# Nanobody variants against small ribosomal subunit protein uS9

Target sequence, uS9: MDTINSIGRRKACTARVYFTKGNGKITVNGKEFKDYFPMVSIQGIILDPLKIAGAETTYDIKVTVSGGGFKGQSEAIRLAFARTLVKINEDNKKPLKEKKYLTRDSREVERKKFGKPKARKSFQFSKR

Starting nanobody, numbered sequentially along the chain: QVQLVESGGGMVQPGGSLRLSCAASGFIFSFLNMHWVRRAPGKGPEWVSTILAVGDPTYYADSVKGRFTISRDNAKNTLYLQMNSLKPEDTALYYCAKPRGNKGSSLDDIGYWGQGTQVTVSS

All structures and effects on binding described here are computational predictions, not measurements.

## I28T + F29V + S105Y + D108Y

The variant I28T + F29V + S105Y + D108Y ranks far worse than the starting design, which remains the reference. Of the original residues, only I28 in CDR1 makes steady contact, resting against target I4. Threonine may weaken this hydrophobic pairing, but the variant cannot be placed reliably and no single replacement can be blamed.

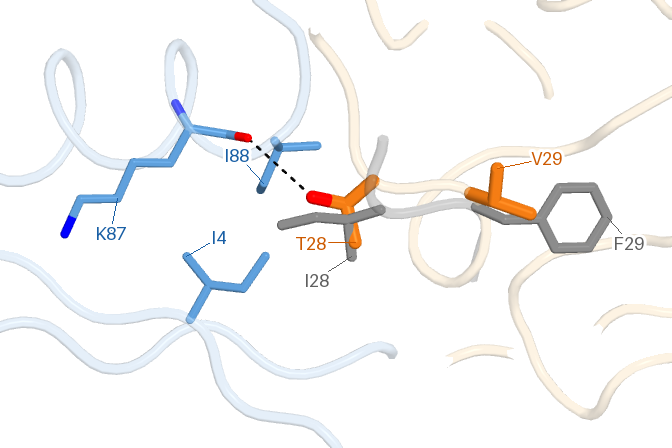
I28T and F29V near target I4, K87 and I88, with old side chains in gray, new ones in orange and target residues in blue. Throughout, dashed lines are the polar contacts of just the one model drawn; the text goes by what most predictions agree on, which may be fewer bonds.

## P99S

P99S is predicted to diminish binding sharply and is discarded. The backbone of P99 in CDR3 hydrogen-bonds to target N89, whereas the serine variant has no dependable binding geometry. Proline restricts backbone motion, so it may hold the loop in a useful shape.

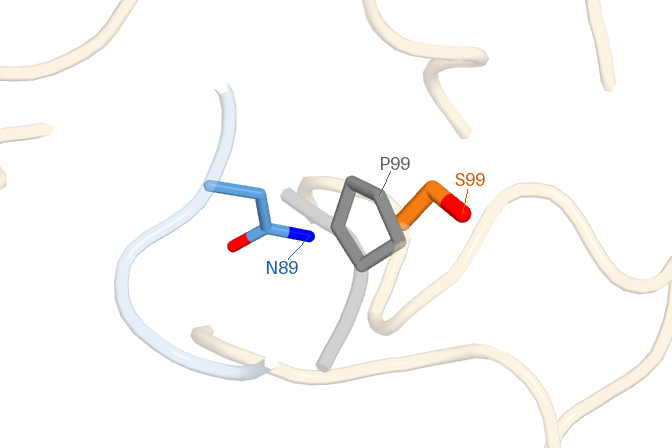
P99S beside target N89.

## Y112K

Y112K is expected to enhance affinity and becomes the reference. The tyrosine, at the end of CDR3, has no lasting contact with the target, while lysine forms a salt bridge with target D91. A positive charge appears to suit the acidic patch at target E90 and D91.

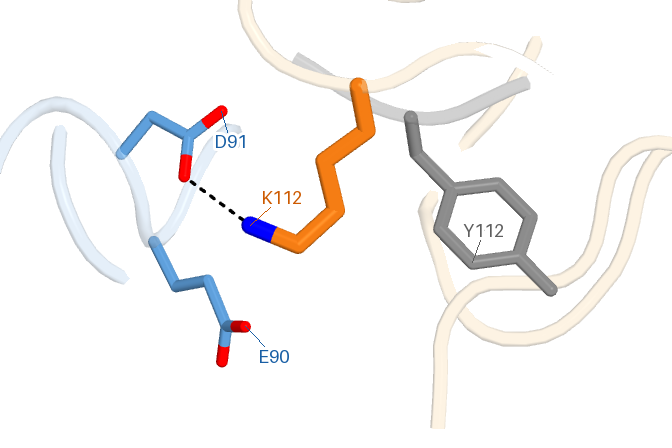
Y112K with target E90 and D91.

## N102A

N102A leaves the ranking essentially unchanged, so the reference stands. Asparagine only grazes target A53 and G54, and alanine's contacts are also faint, though they extend to target T58, Y59 and N89. Binder F31 newly meets target T3, and binder A53 meets target K21, without net benefit. The amide side chain seems dispensable.

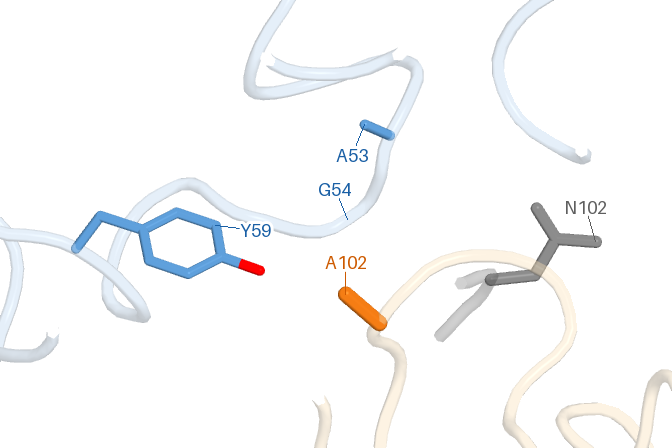
N102A near target A53, G54 and Y59, with the old binder overlaid on the new pose.

## V54I + G101F + N102A + K103D

With V54I + G101F + N102A + K103D, the nanobody is expected to be a stronger binder, and all four replacements carry forward. I54 in CDR2 keeps valine's contact with target K21. F101 lies against target A53, which glycine only brushed, and A102 sits against target A55 and T58. Main-chain hydrogen bonds now join A102 to target A53 and D103 to target G54.

Elsewhere, binder V2 reaches target E90, and binder I28 gains packing and a main-chain hydrogen bond with target I88. A closer CDR3 fit plausibly explains the gain, although the credit belongs to the set.

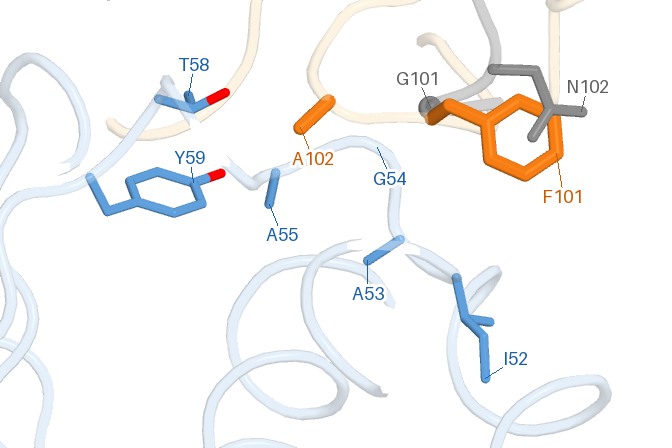
N102A and G101F against target I52, A53, G54, A55, T58 and Y59, with the old binder superimposed.

## K112Y

The reversion K112Y ranks worse, so lysine stays. In the reference, K112 forms a salt bridge with target E90; tyrosine instead packs against target D91 and hydrogen-bonds to it. Contacts appear at target P95 and F123, but binder V2, L32 and P99 lose their links to target E90, I88 and N89, respectively. The result again suggests that charge pairing is valuable here.

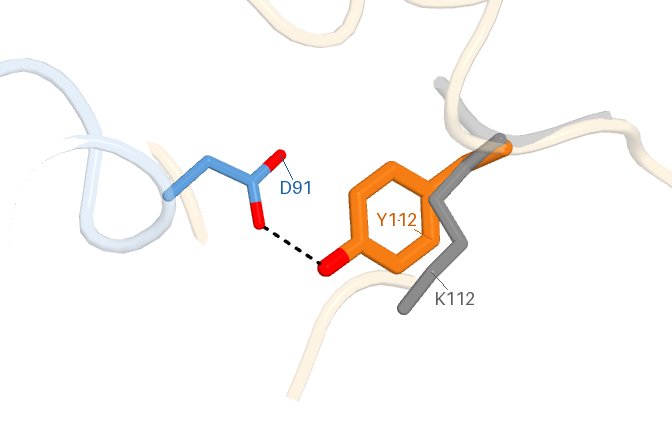
K112Y beside target D91, with the old binder overlaid.

## F31L

F31L is expected to reduce affinity greatly and is rejected. F31 in CDR1 nestles among target D2, I4, F19, T20, K21, Y59 and I88. Leucine retains the backbone hydrogen bond to target Y59 but packs only against target K21 and I88. Hydrophobicity alone seems insufficient without the broad aromatic ring.

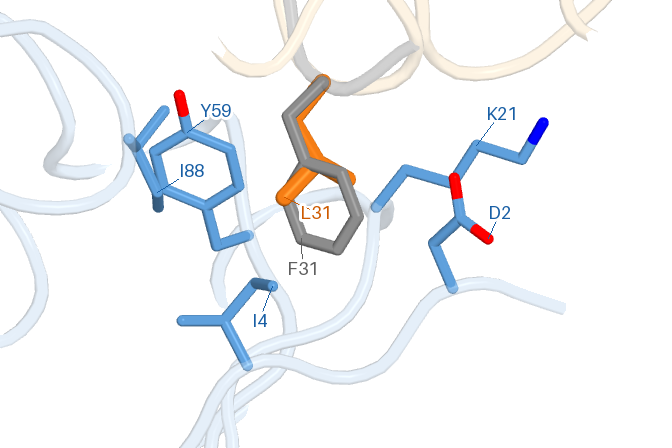
F31L among target D2, I4, K21, Y59 and I88, with the old binder superimposed.

## I28W

The I28W variant is expected to be a weaker binder, and isoleucine is retained. Both side chains contact target I4 and I88, but tryptophan loses the main-chain hydrogen bond to the latter. Its bulk may keep the backbones from aligning.

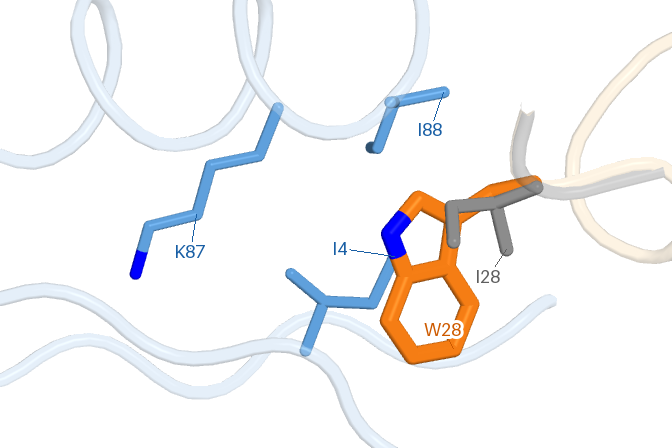
I28W near target I4, K87 and I88, with the old binder overlaid.

## A102Y

A102Y is predicted to diminish binding and is not kept. Tyrosine preserves alanine's contacts, extends its packing to target residues including Y59, L85, I88 and N89, and adds hydrogen bonds to target G54, L85 and N92. However, the backbone hydrogen bond of binder R100 moves from target N89 to N92, and binder V2 leaves target E90. Accommodating the ring may cost more than its contacts return.

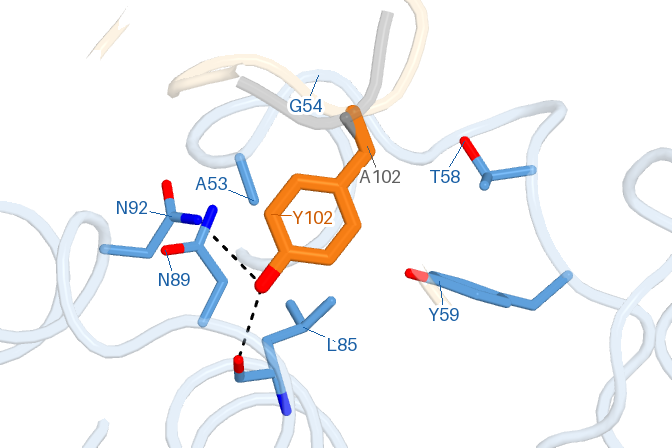
A102Y among target A53, G54, T58, Y59, L85, N89 and N92.

## S30D

S30D ranks about level with the reference and is not adopted. Serine lightly touches target D2 and K21, while aspartate hydrogen-bonds to the backbone of target M1. That gain may be offset by the loss of binder V2's contact with target E90 and binder I28's main-chain bond to target I88.

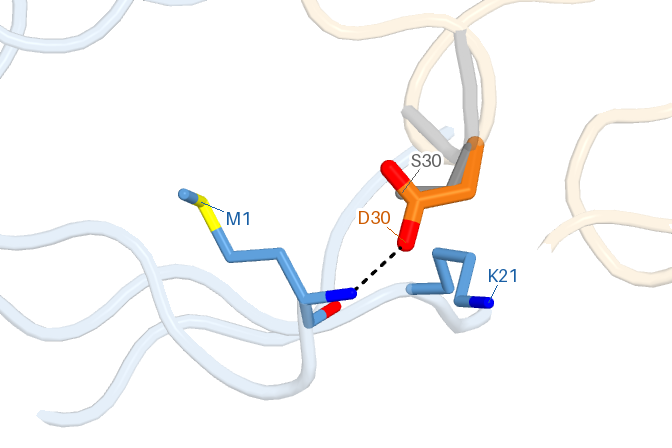
S30D near target M1 and K21, with the old binder superimposed.

## A102E

A102E is expected to reduce affinity substantially, so alanine remains. Glutamate keeps the main-chain bond to target A53 and adds hydrogen bonds to target Y59 and N92, but no longer packs against target T58. Partly burying a charge without a positive partner probably outweighs the new bonds.

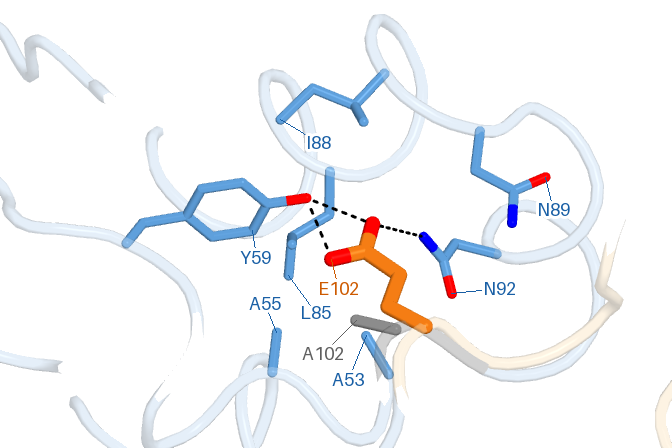
A102E among target A53, A55, Y59, L85, I88, N89 and N92.

## F29V

F29V ranks far better and becomes the reference. Neither side chain touches the target consistently, so the effect is probably indirect, perhaps a reshaping of CDR1. Binder Q1 and G26 gain backbone hydrogen bonds to target E90, and binder V2 meets target D91. Meanwhile, binder F31, L32 and I54 lose packing against target F19, I88 and K21, respectively. The first variant also contained F29V, showing that an unfavorable combination can include a replacement that helps in another setting.

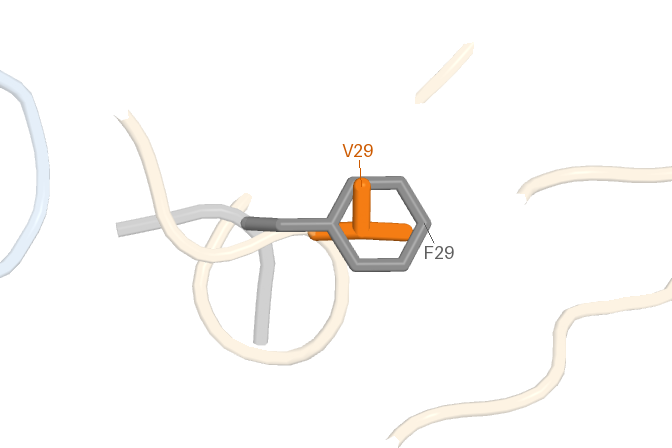
F29V with the old binder overlaid and no target residue close enough to draw.

## F27H + L32Y + R100S + G104E

The combination F27H + L32Y + R100S + G104E is expected to be a much weaker binder and is dropped. In the reference, F27 and L32 rest against target N89, R100 skims it, and G104 has no stable contact. Disturbed packing around target N89 is a possible cause, but the variant's placement is too uncertain to tell.

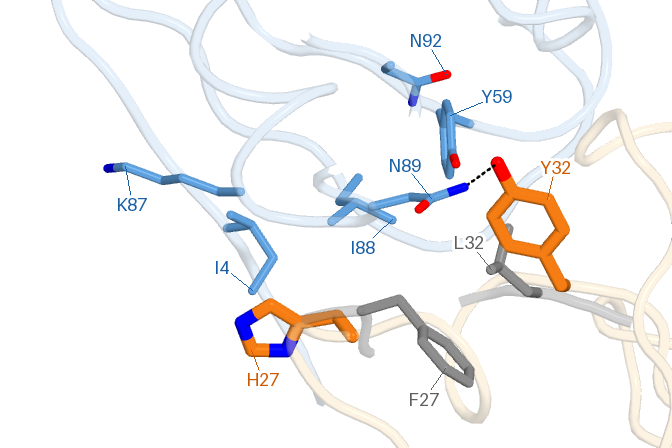
L32Y and F27H with target I4, Y59, K87, I88, N89 and N92.

## F31R

F31R is predicted to diminish binding severely, leaving the reference unchanged. Arginine holds none of phenylalanine's contacts, even the backbone hydrogen bond to target Y59, and the nanobody shifts on the target. A flexible, charged side chain appears poorly suited to the nonpolar surfaces of target I4, Y59 and I88.

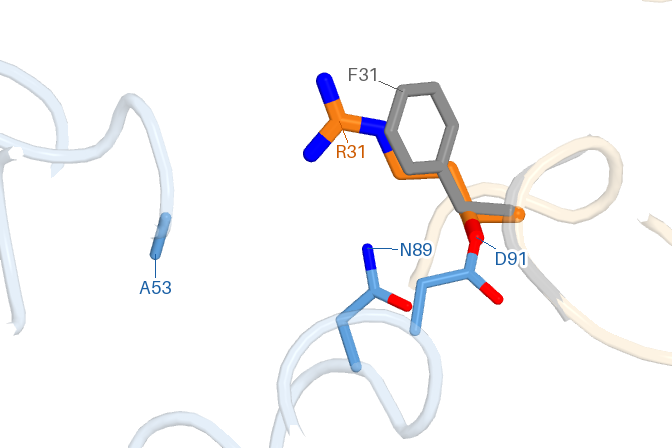
F31R with target A53, N89 and D91, with the old binder superimposed.

## L32D + F101Y + S105K + D109N

Together, L32D + F101Y + S105K + D109N rank far worse and are set aside. Position 32 loses its packing against target N89, and position 101 loses target A53 and G54. Positions 105 and 109 have no steady partner before or after. Binder F31's backbone bond to target Y59 and binder K98's salt bridge to target D91 also disappear, suggesting a broad disruption that cannot be traced to one replacement.

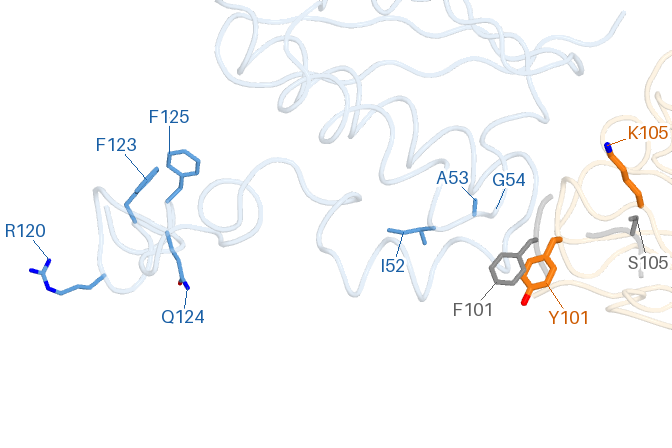
F101Y and S105K with target I52, A53, G54, R120, F123, Q124 and F125.

## F31T

F31T is expected to reduce affinity markedly, and phenylalanine stays. Threonine keeps the packing and backbone hydrogen bond with target Y59 but gives up target D2, I4, T20, K21 and I88. As with leucine, the backbone bond apparently cannot compensate for the missing ring.

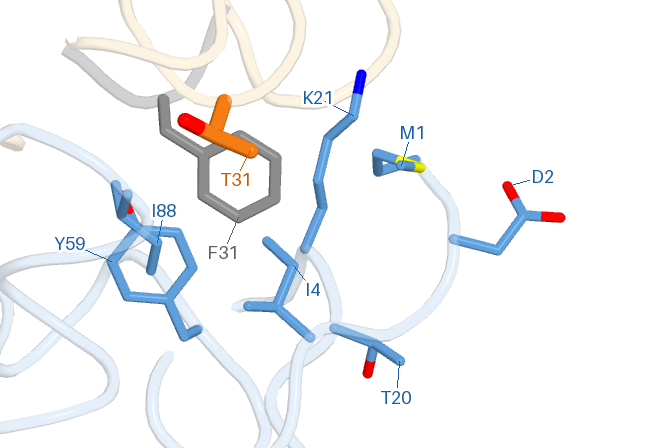
F31T among target M1, D2, I4, T20, K21, Y59 and I88.

## F27G + L32N + I54L + Y59K

The nanobody carrying F27G + L32N + I54L + Y59K is expected to be a far weaker binder and is rejected. Positions 27 and 32 stop packing against target N89, although N32 hydrogen-bonds to the backbone of target I88. Position 54 trades target T58 for K21, and binder position 59 still makes no steady contact. The nanobody shifts, gaining some contacts at target T3 and E90 but losing the main-chain bonds from binder G26 and I28 to target E90 and I88. Loss of CDR1 support is a plausible cause, though no replacement is isolated.

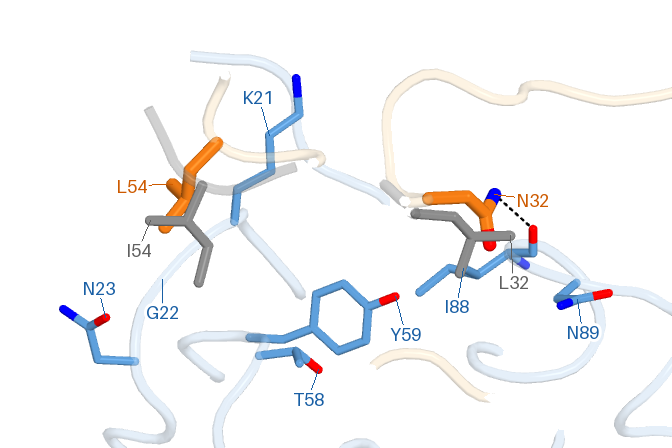
I54L and L32N with target K21, G22, N23, T58, Y59, I88 and N89.

## S105P

S105P ranks worse and is not retained. Neither residue engages the target steadily, yet binder F101 loses contact with target A53. Proline may constrain CDR3 in a less suitable shape.

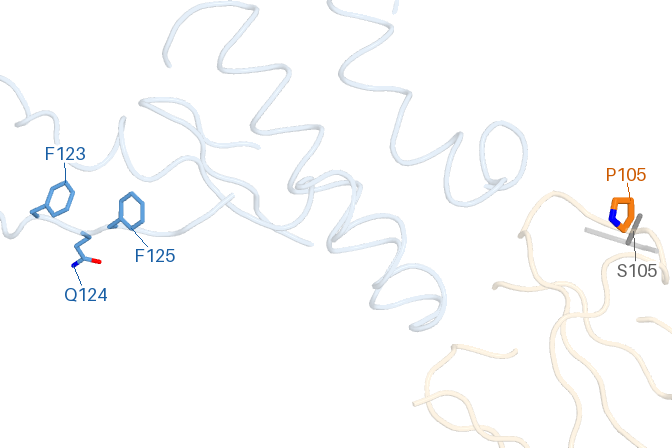
S105P with target F123, Q124 and F125.

## F29V + V54I + G101F + N102A + K103D + Y112K

The best design overall carries these six replacements. It ranks far better than the starting nanobody, and its interface is predicted with confidence.

Final sequence: QVQLVESGGGMVQPGGSLRLSCAASGFIVSFLNMHWVRRAPGKGPEWVSTILAIGDPTYYADSVKGRFTISRDNAKNTLYLQMNSLKPEDTALYYCAKPRFADGSSLDDIGKWGQGTQVTVSS

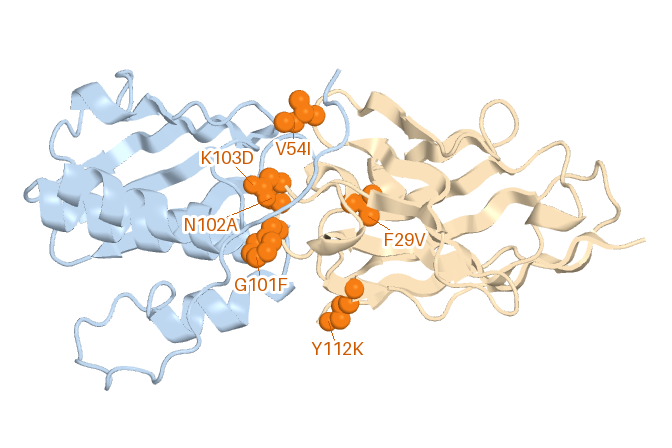
The final complex, with the target in pale blue, the binder in pale orange and side chains that differ from the start as orange spheres.

In CDR1, the predictions favor phenylalanine at position 31, spanning the site around target I4, K21, Y59 and I88. They prefer isoleucine to tryptophan at 28, and valine to phenylalanine at 29, outside the direct interface. Binder F27 and L32 cover target N89, though their importance is inferred only from combined replacements.

In CDR3, they favor main-chain pairing with target A53 and G54, as modelled for F101, A102 and D103, with a small, neutral side chain at 102. Positive charge, supplied by binder K98 and K112, appears to suit target E90 and D91.

The predictions argue against removing the ring at binder position 31, adding bulk at 28, placing a large or acidic residue at 102, losing proline at 99 or introducing it at 105. Extra contacts alone do not ensure a better ranking, particularly when existing backbone hydrogen bonds are lost.